User: The target sequence is MKKALLLFAMVTFMSMSSFTGEKNNKAKATVVAKTSINGSVMDETTGETLVGVEVILEGTDLKTYTDFDGHFTFDGVSVGKYTVNAKLISYNEIKGRELKVEASTHNHIAFKMKQANK
The starting nanobody is QVQLQESGGGLVQPGGSLRLSCAASGFTISTYDMGWFRQAPGKEREFVAASYARRGITNYADSVKGRFTISTDNAKNTVYLQMNSLNSGDTAVYYCAALPSSPDSKTKGRRRVYWGQGTQVTVSS

This is the structural model for those sequences.
């Protein structure tokens, strides 16, 4: 009796709290599909990693820049299809690169950029 | 022996200005891409500005464009970040970074990034 009552109280109340907090549960359930994108940018001709490349997920507020290793990360990305743009001074801009973001943890994209006037 | 030493951080009011300095030793900044990155509490380190020595150009993150200016003084082997119109979103530890700007040779796969220790910038009333 004592043990069963304790188990019911803890489990049911936690579950009921989740149910009664429907607003919070809905918000968290919506965010469950969040994942990340990891990528890299290099010079197409030399293979040199490119720092400070502006990377934009079109149609979102998400913008980042490559680090000194040429790497970038977007966190908190919802599952979906995105168009990714990459821009760096003295390089031809990459526009319209499509990326399908899935719930997996391995959403990776690599850019090879050509120097402008080369 | 490569060393980067930042200075000039501190507490500043919103709308105020600060100038960060990064003194380099063990290499000549004129052959390096020099940059500023920042890290706010609980966030990933993010790009702020870069000076690409061999190309003679600068680049900025959109969030600081028009407010921040990177510059270099080759005689003092020092890179600067002038920060104007500061707001609370600029509160972070600011790091100076250096990367050899040579595009060729045997160092391609070994291009080591050198980092300073960071200087705190706090924008608060």
């Amino acid at each position: 009796m004592k043990k069963a009552l304790l188990l019911f109280a803890m489990v049911t109340f936690m579950s009921m709290s989740s149910f009664t907090g429907e607003k919070n549960n809905k918000a968290k359930a919506t965010v469950v599909a969040k994942t990340s994108i990891n990528g890299s940018v290099m010079d197409e001709t030399t293979g040199e990693t490119l720092v400070g490349v502006e990377v934009i997920l079109e149609g979102t507020d998400l913008k980042t820049y490559t680090d000194f290793d040429g790497h970038f990360t977007f966190d908190g990305v919802s599952v979906g299809k995105y168009t990714v743009n990459a821009k760096l001074i003295s390089y031809n801009e990459i526009k319209g690169r499509e990326l399908k973001v899935e719930a997996s943890t391995h959403n990776h994209i690599a850019f090879k950029m050509k120097q402008a006037n080369k | 022996q490569v060393q980067l030493q930042e200075s000039g951080g501190g507490l500043v009011q919103p709308g105020g200005s600060l100038r960060l300095s990064c003194a380099a030793s063990g290499f000549t900044i004129s052959t390096y891409d020099m940059g500023w990155f920042r890290q706010a509490p609980g966030k990933e380190r993010e790009f702020v500005a870069a000076s690409y020595a061999r190309r003679g150009i600068t680049n900025y993150a959109d969030s600081v464009k028009g407010r921040f200016t990177i510059s270099t003084d080759n005689a003092k082997n020092t890179v600067y970040l002038q920060m104007n119109s500061l707001n609370s979103g600029d509160t972070a530890v600011y790091y100076c970074a250096a990367l050899p700007s040579s595009p060729d040779s045997k160092t391609k796969g070994r291009r080591r990034v050198y980092w300073g220790q960071g200087t705190q910038v706090t924008v608060s009333s």
Where do they meet?

Advisor: The target is a SusC/RagA family TonB-linked outer membrane protein from Marinilabiliaceae, possibly just one domain of it. The site takes in loop residues Thr46 to Val51, Phe68 and Leu88 to Tyr91, plus strand residues Gly52, Glu54, Lys63 and Tyr65 to Asp67. At the start, binder Phe37, Ala97, Leu99 and Val113 gather around target Phe68, while CDR2 hydrogen-bonds to the backbone of target Val51 and Gly52. Nanobody numbering is sequential along the chain. All structures and binding effects here are computed, not measured.

User: Would p.Leu99Val be a predicted gain or loss for binding?

Advisor: A predicted gain, so this mutant becomes the current lead. Valine keeps this CDR3 position against target Phe68, and binder Arg111 gains a hydrogen bond to the backbone of target Thr49. The shorter side chain may let the loop settle closer.

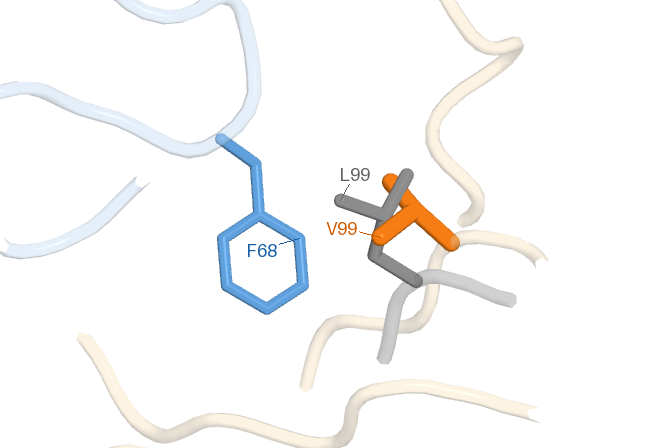
Binder p.Leu99Val beside target Phe68, with the old side chain gray, the new one orange and the target's residues blue. These views use one predicted model apiece and draw its polar contacts as dashes; the discussion ignores those that don't recur across predictions.

User: Summarise the expected binding consequence of p.Asp33Ala.

Advisor: Reduced binding is expected. Binder Asp33, in CDR1, lies near target Glu48, so removing its negative charge might seem helpful. Yet the alanine mutant cannot be placed reliably on the target. The contacts don't explain this, though aspartate may help organise the binder's own loops.

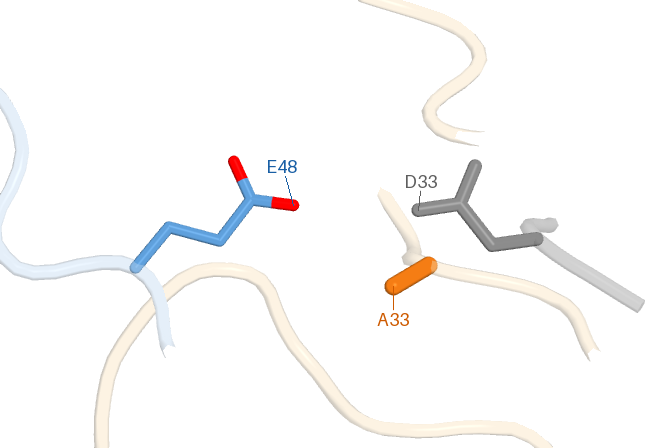
Binder p.Asp33Ala with target Glu48.

User: Verdict on p.Arg111Tyr?

Advisor: Strongly detrimental, by prediction. Binder Arg111, in CDR3, forms a salt bridge with target Glu48 and a hydrogen bond to the Thr49 backbone. With tyrosine, no dependable binding arrangement emerges. A neutral ring cannot supply that charge pairing, which probably helps anchor the loop.

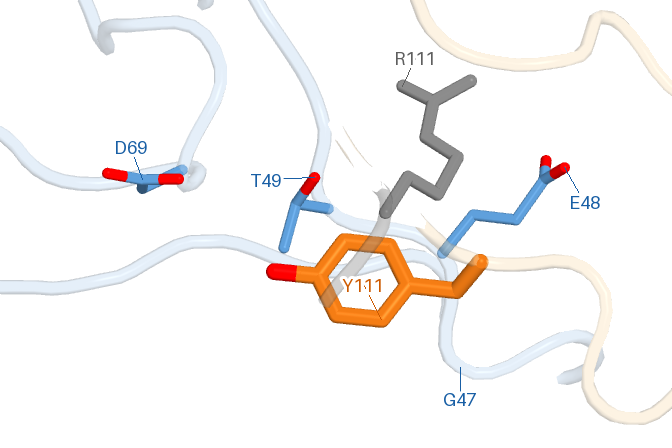
Binder p.Arg111Tyr with target Gly47, Glu48, Thr49 and Asp69.

User: Should I expect p.Asn59Lys to leave binding intact, or change it?

Advisor: Expect a change, much for the worse. Binder Asn59, in CDR2, hydrogen-bonds to the backbone of target Gly52, whereas the lysine mutant has no convincing modelled fit. A backbone partner demands precise reach and direction, which a short amide probably offers better than a long, charged chain.

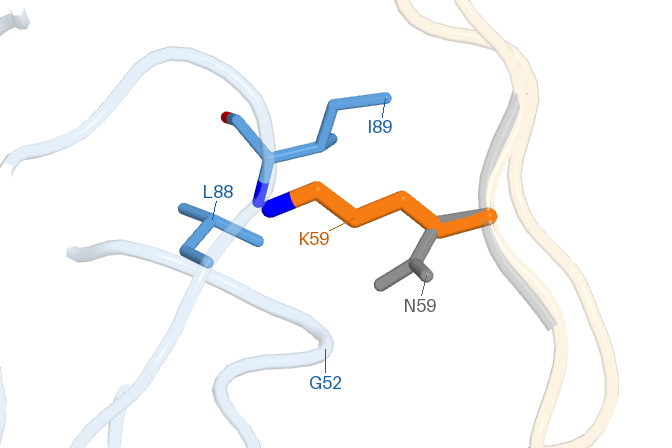
Binder p.Asn59Lys, laid onto the earlier design's pose, with target Gly52, Leu88 and Ile89.

User: State whether p.Arg55Ser is predicted to be favourable or unfavourable.

Advisor: Very unfavourable, as modelled. Binder Arg55, also in CDR2, rests against target Tyr91, and with serine the binder's placement becomes uncertain. Arginine's long chain and flat, charged tip suit an aromatic neighbour, while serine is probably too short to reach it.

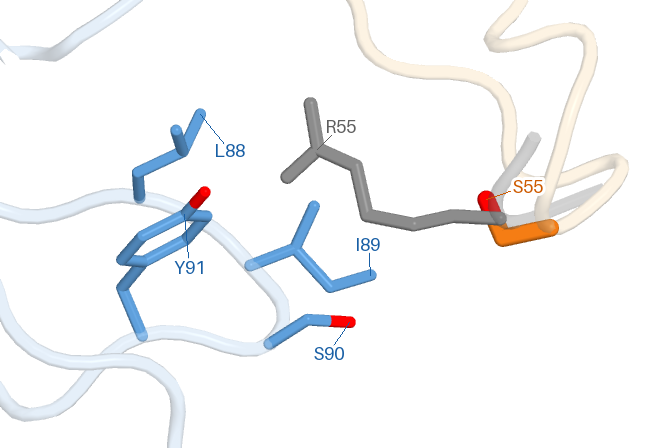
Binder p.Arg55Ser, laid onto the earlier design's pose, with target Leu88 to Tyr91.

User: Would p.Asp33Tyr/p.Tyr52Ser be a gain or a loss?

Advisor: A large predicted loss. Binder Tyr52 lies against target Val51 and hydrogen-bonds to its backbone, and Asp33 sits near target Glu48. The double mutant yields no trustworthy complex. Losing the ring at 52 could hurt, as could adding one at 33, but their effects cannot be separated.

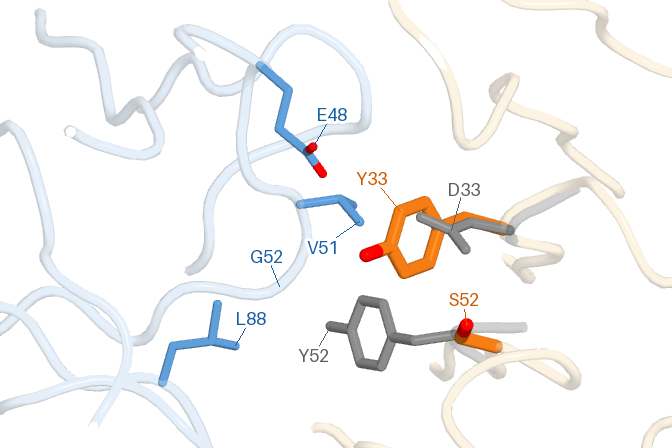
Binder p.Asp33Tyr/p.Tyr52Ser, laid onto the earlier design's pose, with target Glu48, Val51, Gly52 and Leu88.

User: Summarise what p.Ala98Met does to predicted binding.

Advisor: Predicted binding is essentially unaltered, and the substitution is not kept. Binder Ala98, in CDR3, only grazes target Phe68, and methionine finds no lasting partner. Elsewhere, binder Ile57 gains contact with target Ser90, while binder Arg54 loses a salt bridge to target Glu48. Those shifts may offset each other.

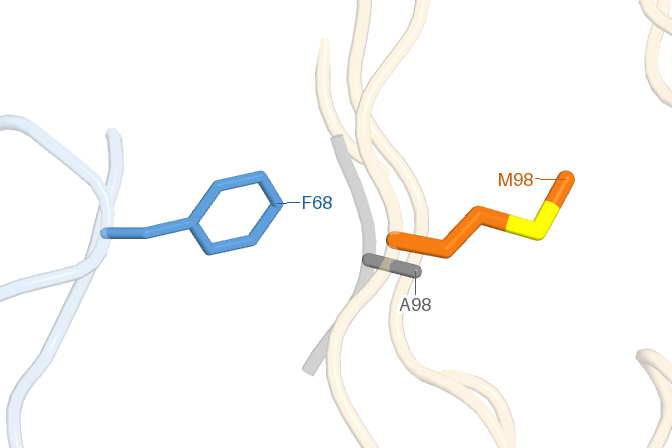
Binder p.Ala98Met with target Phe68.

User: What is the verdict on p.Arg55Thr?

Advisor: Detrimental in the prediction, though less so than serine. Arginine's contact with target Tyr91 again gives way to an uncertain placement. Threonine adds a methyl group to serine but hardly any reach, consistent with this position needing a long side chain.

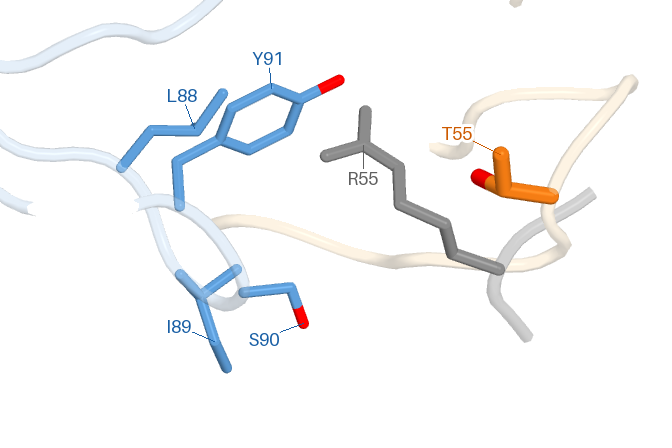
Binder p.Arg55Thr with target Leu88 to Tyr91.

User: Should I expect p.Val99Gly to preserve binding or change it?

Advisor: Expect a change, much for the better, making this the current lead. Valine sits against target Phe68, while glycine only brushes it, but binder Asp33 now meets that ring. From leucine to valine to glycine, each reduction in size has helped. Clearing space probably lets Phe68 nestle further into the binder, and backbone flexibility may contribute too.

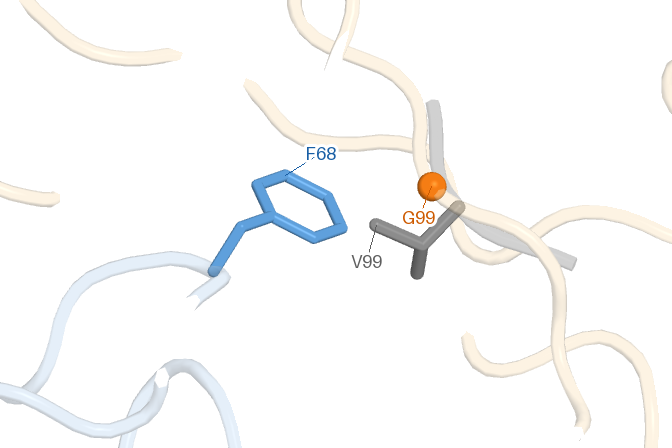
Binder p.Val99Gly with target Phe68.

User: State whether p.Arg55His/p.Arg111Pro looks favourable or unfavourable.

Advisor: Unfavourable, by prediction. Histidine at binder position 55 touches target Ser90 instead of Tyr91. In the current lead, Arg111 pairs with target Glu48, hydrogen-bonds to the Thr49 side chain and the Thr49 and Phe68 backbones, and leans on Phe68. Proline retains none of this, and a new contact between binder Pro103 and target Thr46 apparently cannot compensate. Either substitution could contribute to the decline.

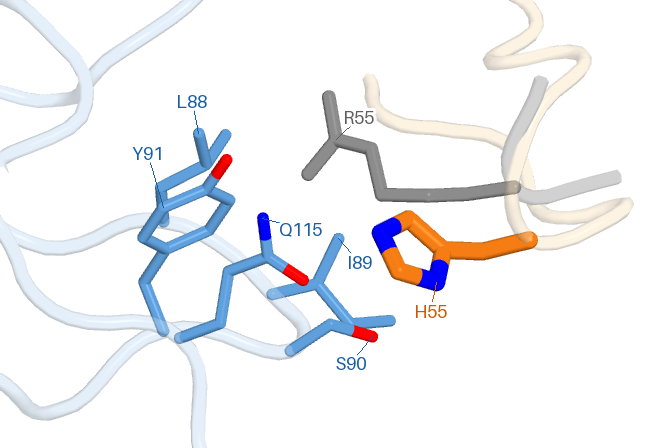
The binder's p.Arg55His substitution with target Leu88 to Tyr91 and Gln115.

User: Would p.Pro100Lys be a gain or a loss for binding?

Advisor: Neither one, as computed, so the current lead stands. Binder Pro100, in CDR3, has no persistent target contact, and lysine only skims target Glu48. Binder Arg110 gains a salt bridge with target Asp69, without a net benefit. Opposite charges at an exposed edge often yield little, because water already satisfies them.

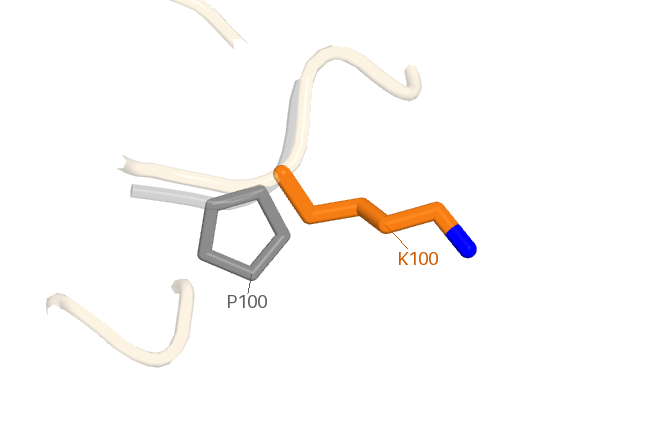
Binder p.Pro100Lys, with no target residue close enough to be drawn.

User: Summarise the binding consequence of p.Asp33Glu.

Advisor: Reduced binding is predicted. Glutamate keeps the like charge near target Glu48 but gives up aspartate's contact with target Phe68. Binder Arg111 also loses its hydrogen bond to the target Thr49 backbone. Since alanine fares worse too, the position seems to need aspartate's particular combination of length and polarity.

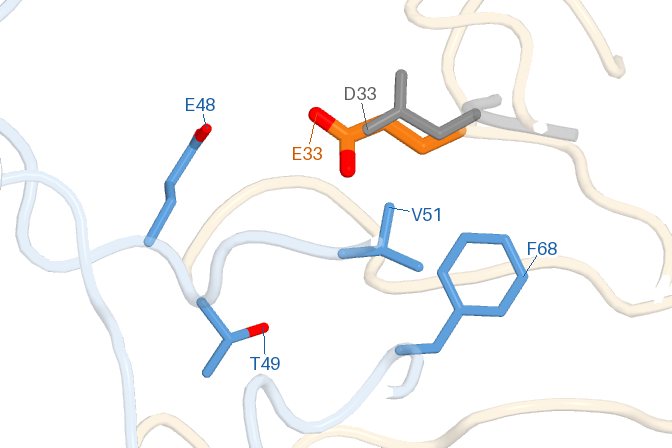
Binder p.Asp33Glu with target Glu48, Thr49, Val51 and Phe68.

User: Verdict on p.Asn59Asp?

Advisor: Detrimental, as modelled. Aspartate preserves asparagine's contact with target Ile89 but loses the hydrogen bond to the target Gly52 backbone. The two side chains are nearly the same shape, but aspartate is charged and lacks the amide's hydrogen-bond donor. Together with the lysine result, this suggests that a short, neutral amide suits the spot.

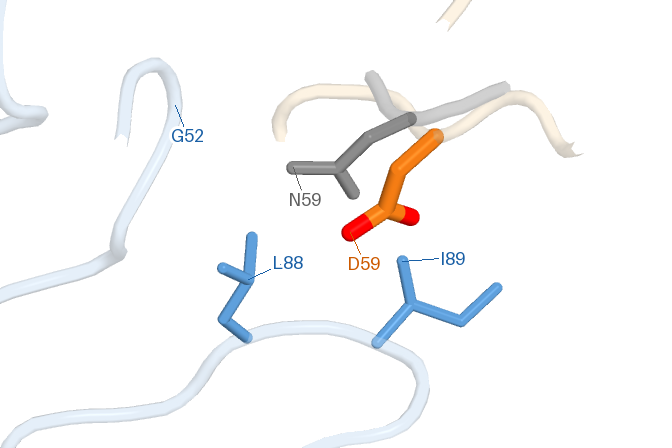
Binder p.Asn59Asp with target Gly52, Leu88 and Ile89.

User: Should I expect p.Gly99Ile/p.Arg110Asn to leave binding intact?

Advisor: No, expect a change, much for the worse. Isoleucine restores direct contact with target Phe68, while asparagine loses binder Arg110's light touch on target Thr49. Binder Asp33 no longer meets Phe68, and Arg111 loses its bond to the Thr49 backbone. Renewed crowding at 99 fits the earlier trend, although the substitution at 110 may share responsibility.

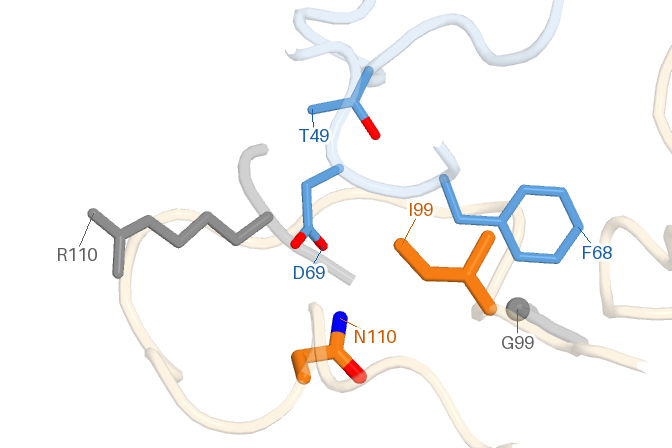
Binder p.Gly99Ile/p.Arg110Asn with target Thr49, Phe68 and Asp69.

User: State whether p.Ile57Val/p.Val113Ile is favourable or unfavourable.

Advisor: Favourable in the prediction, so both substitutions enter the current lead. Binder position 57, in CDR2, shrinks yet stays against target Ile89, and position 113, in CDR3, grows while staying against target Phe68. Binder Tyr52 now also reaches Ile89. These small hydrophobic adjustments may improve the fit, but neither can be credited alone.

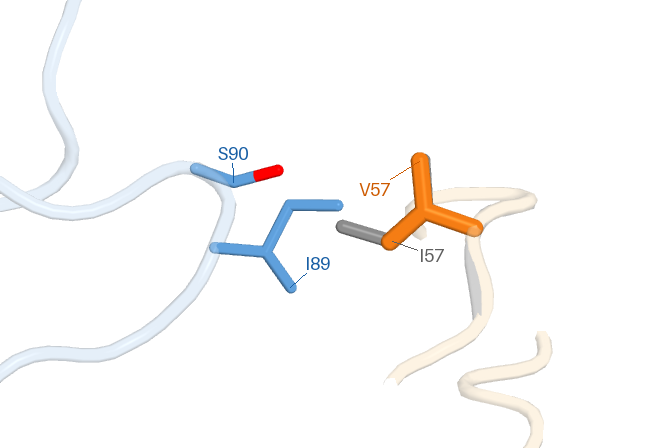
The binder's p.Ile57Val substitution with target Ile89 and Ser90, the old binder laid onto the new pose.

User: Would p.Gly35His be a gain or a loss?

Advisor: A large predicted loss. Binder Gly35, in CDR1, lies just within reach of target Phe68, and the histidine mutant settles into no credible complex. Its ring probably takes up room that Phe68 needs.

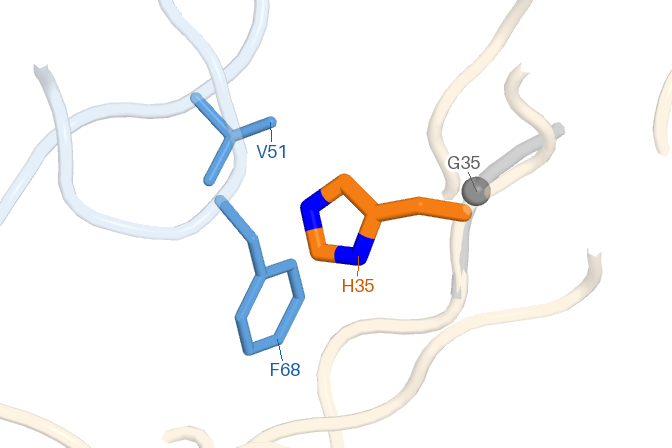
Binder p.Gly35His with target Val51 and Phe68.

User: Which design comes out best overall?

Advisor: The one carrying p.Ile57Val/p.Leu99Gly/p.Val113Ile. Its predicted binding is far better than that of the starting nanobody, and its interface is modelled with confidence.

Its sequence is QVQLQESGGGLVQPGGSLRLSCAASGFTISTYDMGWFRQAPGKEREFVAASYARRGVTNYADSVKGRFTISTDNAKNTVYLQMNSLNSGDTAVYYCAAGPSSPDSKTKGRRRIYWGQGTQVTVSS

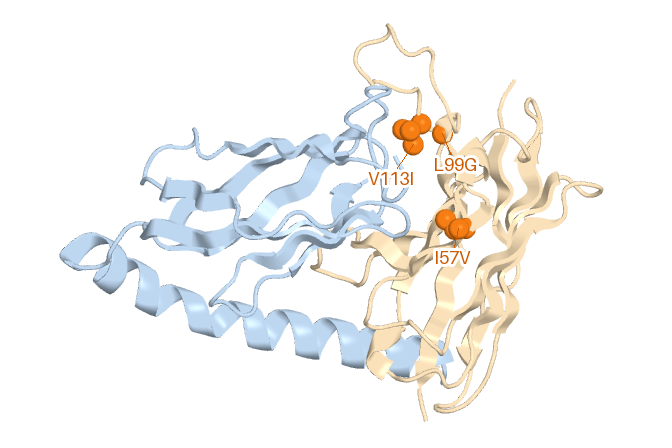
The whole final complex, with the target pale blue, the binder pale orange and side chains that differ from the start as orange spheres.

User: What does this target want from a binder?

Advisor: The predictions favour a roomy pocket for target Phe68, lined by binder Asp33, Phe37, Ala97, Arg111 and Ile113, with glycine at 35 and 99 leaving space. They also favour arginine at 111 to pair with target Glu48 and bond to Thr49, arginine at 55 to reach target Tyr91, and asparagine at 59 for the target Gly52 backbone.

In the best model, binder Tyr52 and Val57 cover target Ile89, Phe47 and Ala61 meet target Tyr65, and Asp62 pairs with target Lys63, though none of these is varied alone.

The predictions argue against bulk at 35 or 99, short side chains at 55, charge at 59 and losing arginine at 111. They also discourage replacing Asp33, despite its like-charged neighbour. Methionine at 98 and lysine at 100 bring no expected benefit.